Client: The site I want to bind is a patch of helices where greasy leucines sit between charged side chains, both acidic and basic. A binder has to cover the leucines without stranding a charge. The target is a LysR family transcriptional regulator from Bacillota, a family that typically binds DNA through an N-terminal helix-turn-helix domain. The binder is a nanobody.
Target sequence: MELRQLSYFTTIVNEGNISQAAKKLNISQPPLSHQMKLLEAELGVTLFERGSRHIRLTPAGKTFYDRALAILDLSQTARTELTAQKQEIQGVVRLGIISSAVDL
Starting nanobody, the first parent sequence: QVQLQESGGGLVQAGGSLRLSCAASGSTFGIIGMGWYRQAPGKQRELVAAIYRGDLKVYANSVKGRFTISRDNAANTVYLQMNSLKPEDTAVYYCNVRKLVDAVKFENYWGQGTQVTVSS

Structure prediction before any mutation:
Amino acid sequence: MELRQLSYFTTIVNEGNISQAAKKLNISQPPLSHQMKLLEAELGVTLFERGSRHIRLTPAGKTFYDRALAILDLSQTARTELTAQKQEIQGVVRLGIISSAVDL
Amino acid sequence: QVQLQESGGGLVQAGGSLRLSCAASGSTFGIIGMGWYRQAPGKQRELVAAIYRGDLKVYANSVKGRFTISRDNAANTVYLQMNSLKPEDTAVYYCNVRKLVDAVKFENYWGQGTQVTVSS
Repeated sequence: MELRQLSYFTTIVNEGNISQAAKKLNISQPPLSHQMKLLEAELGVTLFERGSRHIRLTPAGKTFYDRALAILDLSQTARTELTAQKQEIQGVVRLGIISSAVDL
Repeated sequence: QVQLQESGGGLVQAGGSLRLSCAASGSTFGIIGMGWYRQAPGKQRELVAAIYRGDLKVYANSVKGRFTISRDNAANTVYLQMNSLKPEDTAVYYCNVRKLVDAVKFENYWGQGTQVTVSS
């Protein structure tokens, strides 16, 4: 599972249309669709409901969307904190992410 | 534009408790996460706790088991219950809101900060 796949997935959901997501991501639609099939196969779940013109998420898809947004945000936060854009060392964010935090 | 209103800081004895609040207003559509960072003098700003869509909570290891993050979605308000406070928790605590814009871009909004001082 790669950060690129999460970005692709969240962009499809936010745009509500695979064609518009491909344009936003500056790639063609076939590789975007292929990566979504690979992602679903790796996760062992279906993320998108079938048979609709509109993008609709399965229950697993809704859960994964929320998790993907959090992962992408934390990844960007870590990168931003490590890079000193004003030639100053920024604080390093130490995240104690427990993969089983669902018990909270 | 998102405006943040923080409250709840102050001076407390070691072992005591404080509760921080942060209310977000303005253009709140697209908020994906809310939380708290802290910065002690001469130290780097660090994440304390965050709460994301779908009730995913993240804590720094140094506060786990002592601090609890929660939110009121209707009020766009995040809370940090800080129990068993220690002198090393002394810092300025900043509310942070993460907003998704343009389908792919995250924007940060920061509060003004509230001082928490824990005396021994």

Consultant: Residues are numbered sequentially along each chain, not by an antibody scheme. Structures and binding effects here are all computed by a model, and none is measured. In the starting model, the binder's CDR2 loop places Y52 against target A70, D73 and L74, with a hydrogen bond to D73, while R53 pairs with target D66. In CDR3, R98 forms a salt bridge with target D73, D102 forms one with target K24, and F106 covers target L72, D73 and Q76. I32 in CDR1 rests on target L69 and D73.

Client: Take the first step, G54→K/L100F. Classify its effect on interface affinity: enhancing, neutral or detrimental?

Consultant: Detrimental, by prediction. In the parent sequence, G54 in CDR2 grazes target D66 and R67, and L100 in CDR3 lightly meets target N14, Y65 and L69. The variant has no reliably modelled placement, so its new contacts can't be read. Both replacements add bulk, which may be hard to fit here, but the step can't say which one matters. The parent sequence stays as it was.

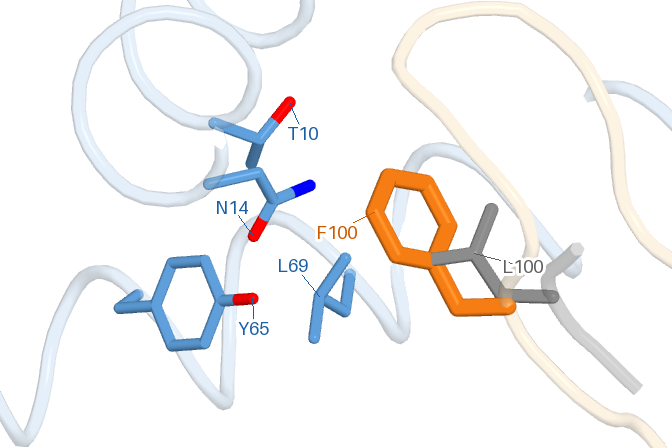
L100→F in CDR3 near target N14, Y65 and L69, with the old side chain in gray, the new one in orange and the target's residues in blue. Only one of the repeated predictions is pictured each time, with dashes for its possible hydrogen bonds; the text follows the consensus of the predictions, so the two can differ.

Client: Next is L100→F/D102→Y, both in CDR3. Should I expect it to leave binding to the target intact, or change it?

Consultant: Change it, for the worse, according to the model. L100 has only light contacts to lose, but D102 holds a salt bridge with target K24. Tyrosine carries no negative charge to replace it, which probably hurts. The variant's own pose is too uncertain to inspect, and L100→F may contribute. Neither replacement is kept.

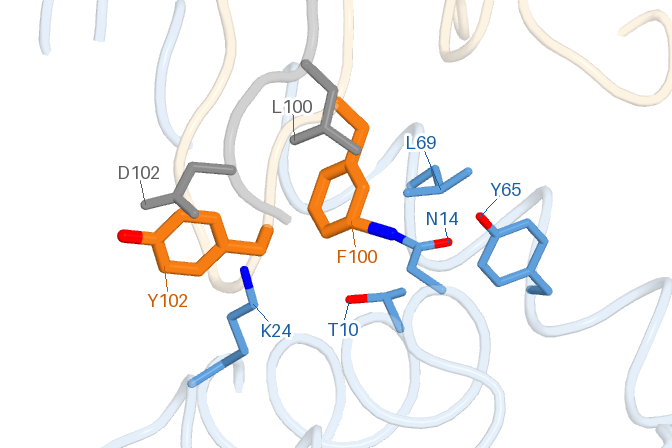
L100→F and D102→Y in CDR3, near target K24, N14 and L69.

Client: Now Y52→E in CDR2 with F106→S in CDR3. Does this variant represent an improvement in binding to the target?

Consultant: No, a predicted regression. Y52 packs on target A70, D73 and L74 and hydrogen-bonds to D73. F106 lies over target L72, D73 and Q76. Glutamate would bring a negative charge towards the acidic D73, and serine is too small to stand in for a phenyl ring, so either could plausibly do damage. No trustworthy pose shows what replaces the lost contacts. The parent sequence is unchanged.

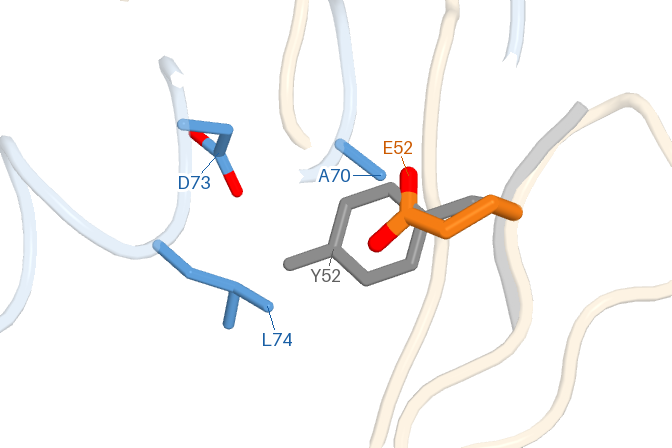
Y52→E in CDR2, laid onto the earlier design's pose, beside target A70, D73 and L74.

Client: Hypothetically, would V58→I/N108→T make this binder worse at binding the target, or better?

Consultant: Better, the model predicts. V58 in CDR2 only grazes target L74, whereas I58 packs against it. Position 108 in CDR3 has no steady target contact before or after. The larger apolar side chain plausibly suits a leucine, though the whole pose also shifts and the two replacements aren't separated. Both are carried forward into the parent sequence.

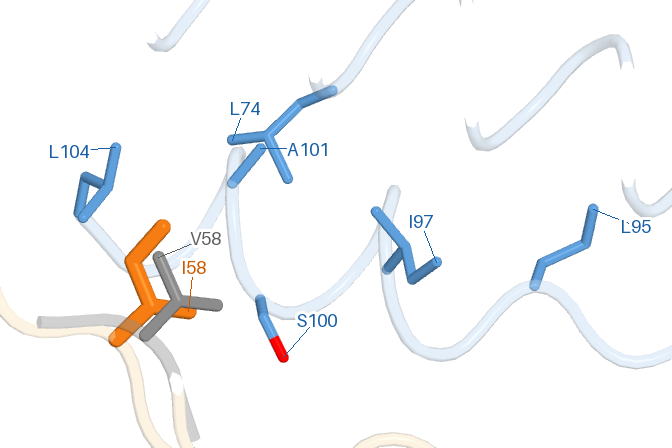
V58→I in CDR2, with target L74 and neighbouring residues including L95 and I97.

Client: The step after that is G33→A in CDR1, R53→N in CDR2 and V104→S in CDR3. Enhancing, neutral or detrimental for affinity?

Consultant: Enhancing, by prediction, even though a salt bridge disappears. R53 packs on target Y65 and D66 and pairs with D66, while N53 merely grazes D66 and R67. Position 33 touches nothing steadily in either version. Position 104 trades a light contact with target T11 for light ones with S7 and Q76. The visible gain is elsewhere: binder L100 now packs on target L69. That apolar contact may help offset the lost charge pair, but the contacts don't fully explain the result. All three replacements join the parent sequence.

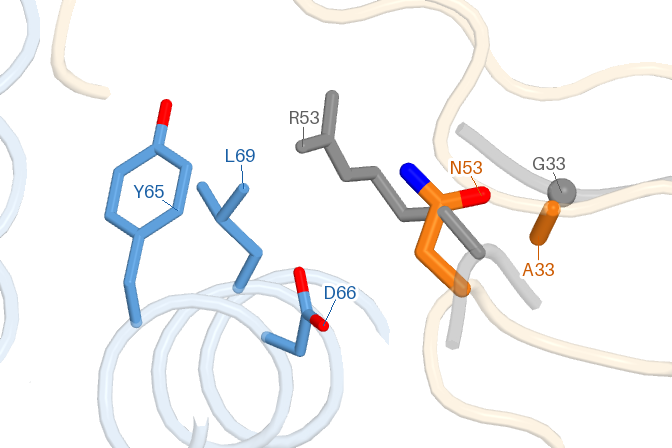
R53→N in CDR2 and G33→A in CDR1, near target Y65, D66 and L69.

Client: Should I expect I32→L/F106→N to leave binding intact, or change it?

Consultant: Change it, for the worse, in the model's estimate. I32 in CDR1 packs on target L69 and D73, but L32 keeps only D73. In CDR3, F106 covers target L69, L72, D73 and Q76, while N106 is left with a hydrogen bond to D73. A small polar side chain probably can't make up for the ring's broad apolar cover. The pose shifts too, and the step doesn't divide the blame. The parent sequence keeps I32 and F106.

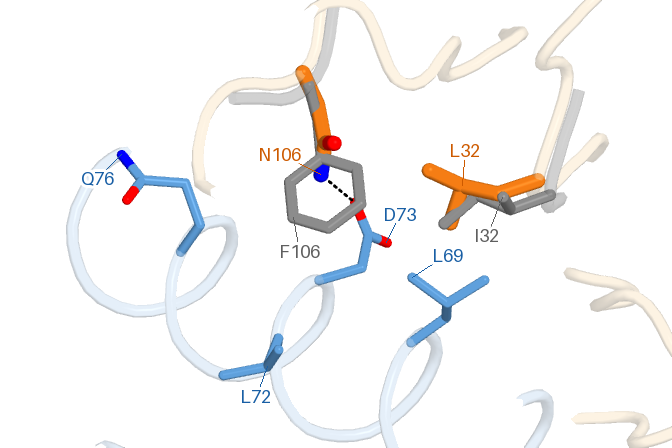
F106→N in CDR3 and I32→L in CDR1, around target L69, L72, D73 and Q76.

Client: Consider K57→E in CDR2 with A103→V in CDR3. Is that an improvement in binding to the target?

Consultant: Yes, a predicted improvement. A103 packs on target T11 and K24; V103 packs on K24 and L25 instead. Binder S104 also gains a hydrogen bond to target S7. Position 57 has no steady target contact with either residue. Valine's extra apolar surface plausibly suits L25, though K57→E can't be ruled out as a contributor. Both replacements enter the parent sequence.

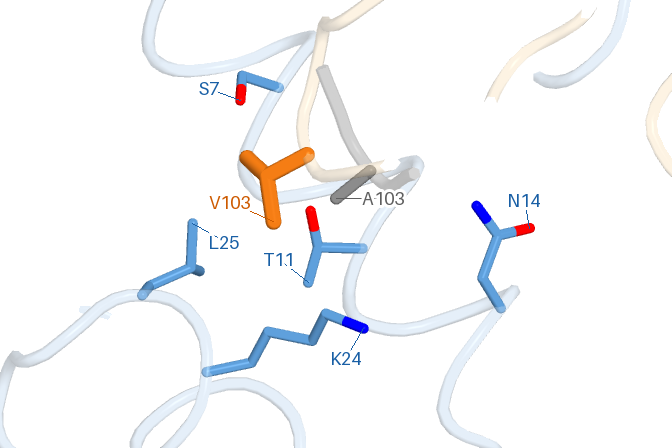
A103→V in CDR3, among target S7, T11, K24 and L25.

Client: With G54→D and I58→N in CDR2 and K105→Q in CDR3, would the binder be worse at binding the target, or better?

Consultant: Much worse, by prediction. G54 makes a hydrogen bond to target R67 through its backbone, and D54 only grazes R67. N58 loses the packing on target L74, and Y52 loses its hydrogen bond to D73 and its packing on D73 and L74 as the pose shifts. Residue 105 touches target Q76 lightly either way. Putting polar asparagine where an apolar side chain met a leucine is a likely part of the problem, but three replacements came together. None is kept.

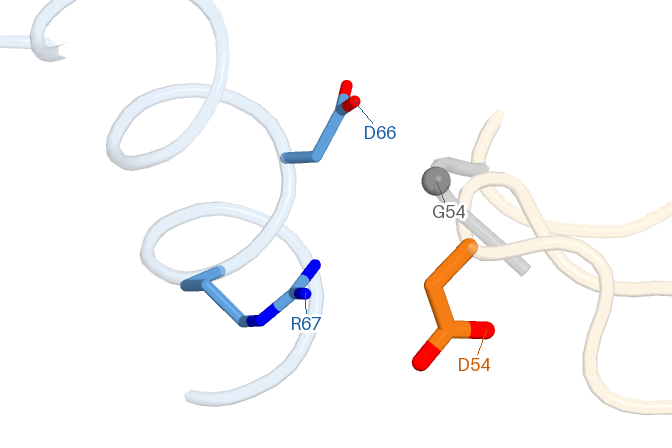
G54→D in CDR2, near target D66 and R67.

Client: How would you classify Y52→L/I58→K/F106→W: enhancing, neutral or detrimental to affinity?

Consultant: Strongly detrimental, as modelled. The step alters three contact residues at once: Y52 against target A70, D73 and L74; I58 against L74; and F106 against L72, D73 and Q76, with a backbone hydrogen bond to Q76. Leucine can't supply the hydrogen bond that tyrosine's side chain makes to D73, one plausible cost among several. The model gives no dependable pose, so the individual effects stay unresolved. The parent sequence remains in place.

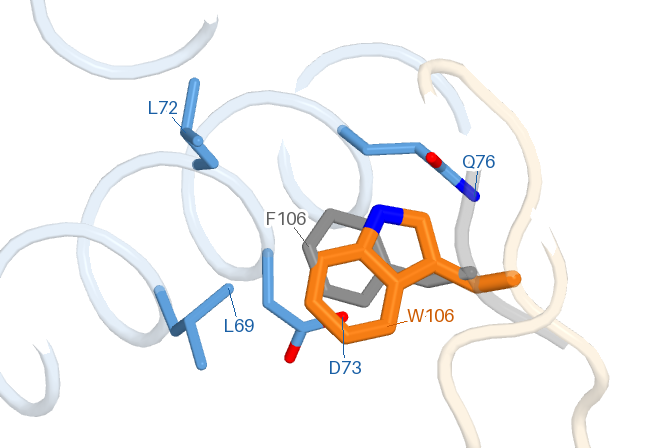
F106→W in CDR3, laid onto the earlier design's pose, beside target L69, L72, D73 and Q76.

Client: Should I expect N53→K/E57→T in CDR2 and S104→T in CDR3 to change binding, or leave it intact?

Consultant: Change it, greatly for the worse, on prediction. K53 grazes target Y65, D66 and R67, much as N53 grazes D66 and R67. Position 57 still has no steady contact. T104 loses the hydrogen bond S104 made to target S7 and only brushes Q76, while V103 loses its packing on L25. Threonine's extra bulk may disturb that corner, but these modest losses don't fully explain so large a drop. All three replacements are dropped.

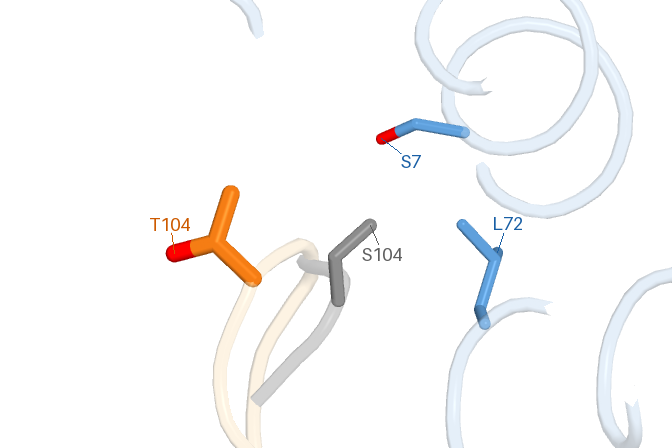
S104→T in CDR3, near target S7 and L72.

Client: Does L56→I in CDR2 with F106→Y in CDR3 represent an improvement in binding?

Consultant: No, a large predicted regression. I56 actually packs on target D66 and R67, where L56 only grazes R67 and A70. Y106 keeps D73 and Q76 but loses its packing on L72 and the backbone hydrogen bond to Q76. The pose shifts: V103 gains target T11, while R98 loses a hydrogen bond to T77 and S104 loses the one to S7. Tyrosine's added polar hydroxyl may sit poorly near L72, though L56→I isn't cleared. The parent sequence is retained.

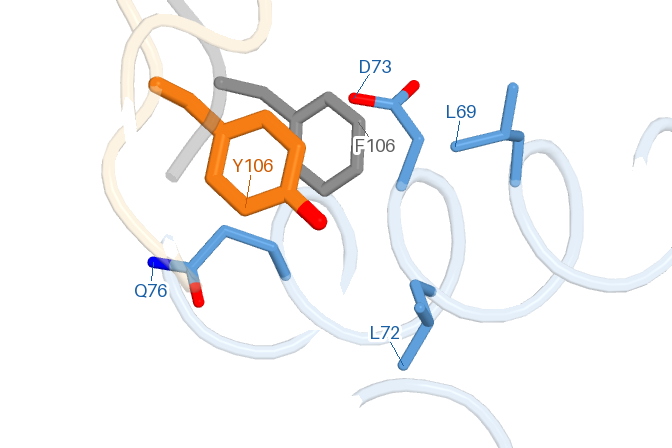
F106→Y in CDR3, around target L69, L72, D73 and Q76.

Client: Now K105→R alone, in CDR3. Would it make the binder worse at binding the target, or better?

Consultant: Neither, by prediction; the two come out about the same. K105 and R105 both touch target Q76 only lightly, and both are positively charged, which probably explains the match. With no gain, the parent sequence keeps K105.

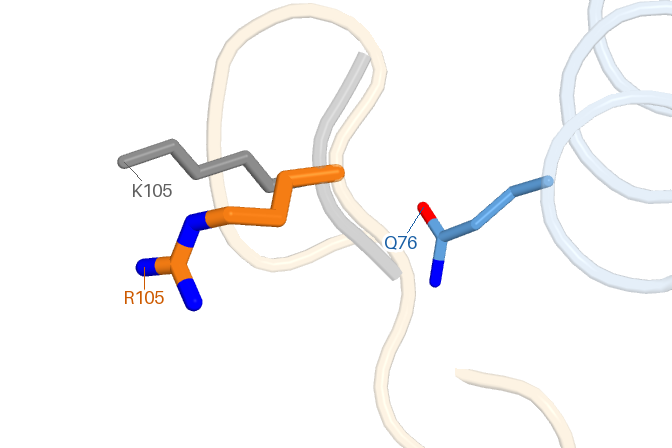
K105→R in CDR3, beside target Q76.

Client: What about Y52→F in CDR2 and K105→G in CDR3? Is the effect on affinity enhancing, neutral or detrimental?

Consultant: Detrimental, and by a wide predicted margin. F52 still packs on target A70, D73 and L74, but the hydrogen bond to D73 is gone, since phenylalanine has no hydroxyl. G105 loses the light touch on Q76, and the pose shifts. The missing hydrogen bond is a reasonable suspect, not a proven cause, because K105→G came with it. Neither replacement is adopted.

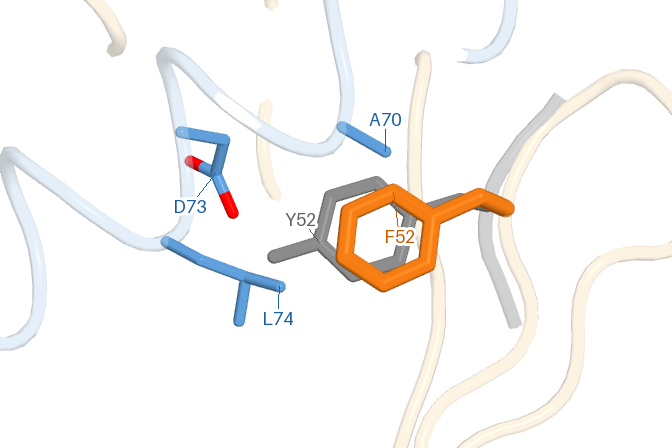
Y52→F in CDR2, against target A70, D73 and L74.

Client: Should I expect Y52→N/N53→H, both in CDR2, to leave binding to the target intact, or change it?

Consultant: Change it, and much for the worse, the model suggests. Asparagine is polar but small and has no aromatic ring, so it probably can't cover target A70 and L74 as Y52 does. N53 has only slight contact with target D66 and R67 to begin with. The variant's pose is too doubtful to show what H53 does. The parent sequence stands.

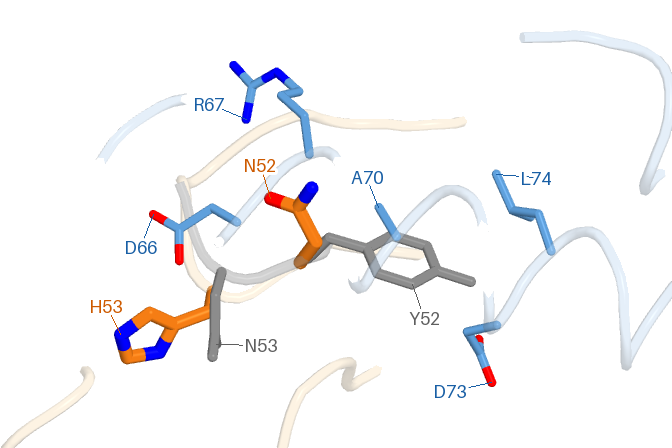
Y52→N and N53→H in CDR2, laid onto the earlier design's pose, near target D66, R67, A70, D73 and L74.

Client: Take Y52→E in CDR2 with R98→H in CDR3. Does that variant improve binding to the target?

Consultant: No, a severe predicted regression. Both parent residues engage target D73: Y52 by packing and a hydrogen bond, R98 by packing and a salt bridge. R98 also hydrogen-bonds to T77. Glutamate would set a negative charge near an acidic residue, and histidine is a less dependable positive charge than arginine. The model offers no firm pose to separate the two effects. Both replacements are rejected.

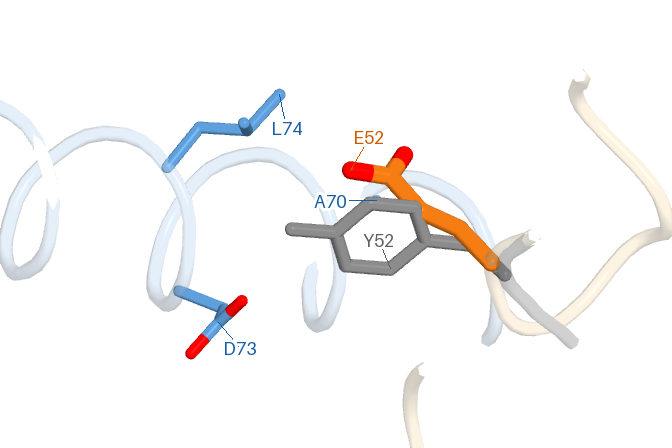
Y52→E in CDR2, laid onto the earlier design's pose, beside target A70, D73 and L74.

Client: Hypothetically, would T108→G alone, in CDR3, make the binder worse at binding the target, or better?

Consultant: Better, by prediction. Neither T108 nor G108 has a steady target contact, so the contacts don't explain the gain. Because the replacement is made alone, the predicted benefit does belong to it. G108 goes into the parent sequence.

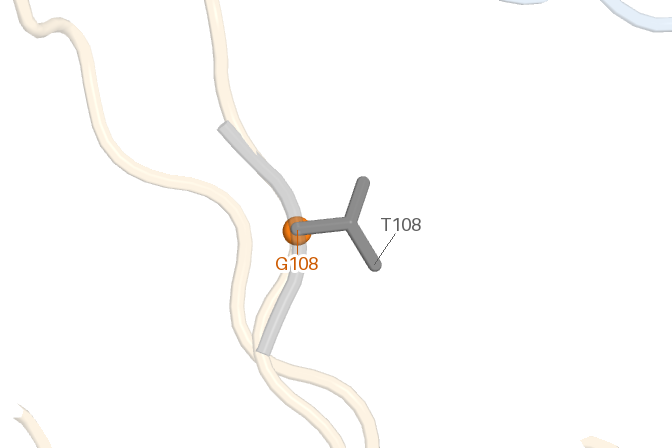
T108→G in CDR3, with no target residue close enough to be drawn.

Client: And Y52→H in CDR2 with V103→R in CDR3: enhancing, neutral or detrimental?

Consultant: Strongly detrimental, by prediction, despite several new contacts. H52 keeps target A70, L74 and the hydrogen bond to D73, but loses its packing on D73. R103 gives up K24 and L25 for packing and a backbone hydrogen bond at N14, plus a salt bridge with E15. Binder Y37 gains a hydrogen bond to target E81, Q44 packs on Q85, and D102 adds a backbone hydrogen bond to K24. Against that, G54 loses its backbone bond to R67 and S104 its bond to S7. Bringing a positive arginine into the neighbourhood of K24 may be unfavourable, but the contacts alone don't settle it. The parent sequence is kept.

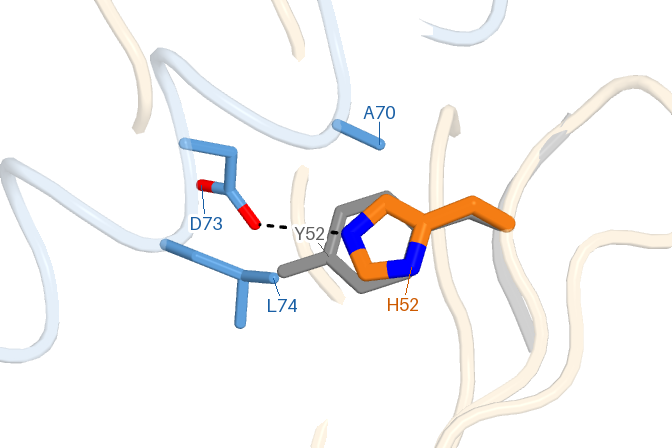
Y52→H in CDR2, against target A70, D73 and L74.

Client: Which sequence is the overall best, and how does it compare with the start?

Consultant: It is the parent sequence that includes T108→G. It is predicted to bind far better than the starting nanobody, with moderate confidence in the modelled interface. Relative to the start, it carries G33→A, R53→N, K57→E, V58→I, A103→V, V104→S and N108→G.
Final nanobody: QVQLQESGGGLVQAGGSLRLSCAASGSTFGIIAMGWYRQAPGKQRELVAAIYNGDLEIYANSVKGRFTISRDNAANTVYLQMNSLKPEDTAVYYCNVRKLVDVSKFEGYWGQGTQVTVSS

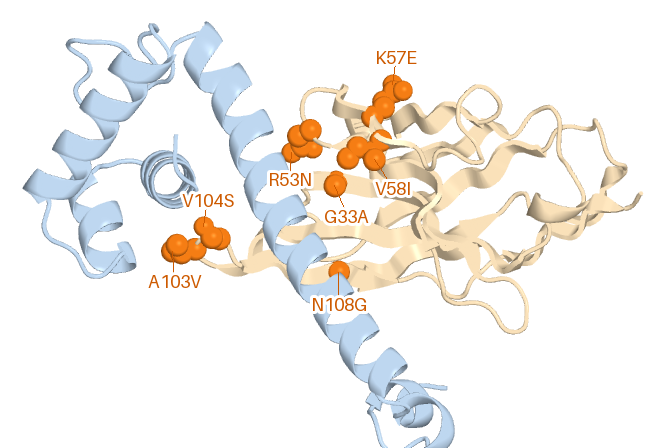
The whole final complex, with the target in pale blue, the binder in pale orange and the side chains that differ from the start as orange spheres.

Client: What does this target want from a binder, then?

Consultant: The predictions favor an aromatic, hydrogen-bonding side chain at binder position 52, facing target A70, D73 and L74. Every replacement of Y52 tried, whether E, L, F, N or H, falls in a losing step, though always with a companion. Position 106 favors phenylalanine over target L69, L72, D73 and Q76; S, N, W and Y all appear in losing steps, also never alone.

Charge needs matching. R98 suits acidic D73 and D102 suits basic K24, and the steps that remove either one lose. Yet a salt bridge isn't always essential: R53→N belongs to a winning group, despite giving up the pairing with D66.

Compact apolar side chains suit the leucines: I58 against L74, V103 beside L25, L100 on L69 and I32 on L69. Polar or charged replacements at 58 and 103 occur only in losing steps, as do L100→F and I32→L. Small residues seem preferable at 54, where glycine's backbone reaches R67, and at 104, where serine bonds to S7.

Two positions were tested alone. K105→R makes no real difference, and T108→G helps without touching the target. So the predictions favor keeping the Y52 and F106 anchors, matching charges at D73 and K24, and avoiding polar groups against the leucines. They also warn against judging a design by its number of contacts, since the step with R103 gains several and still fares far worse.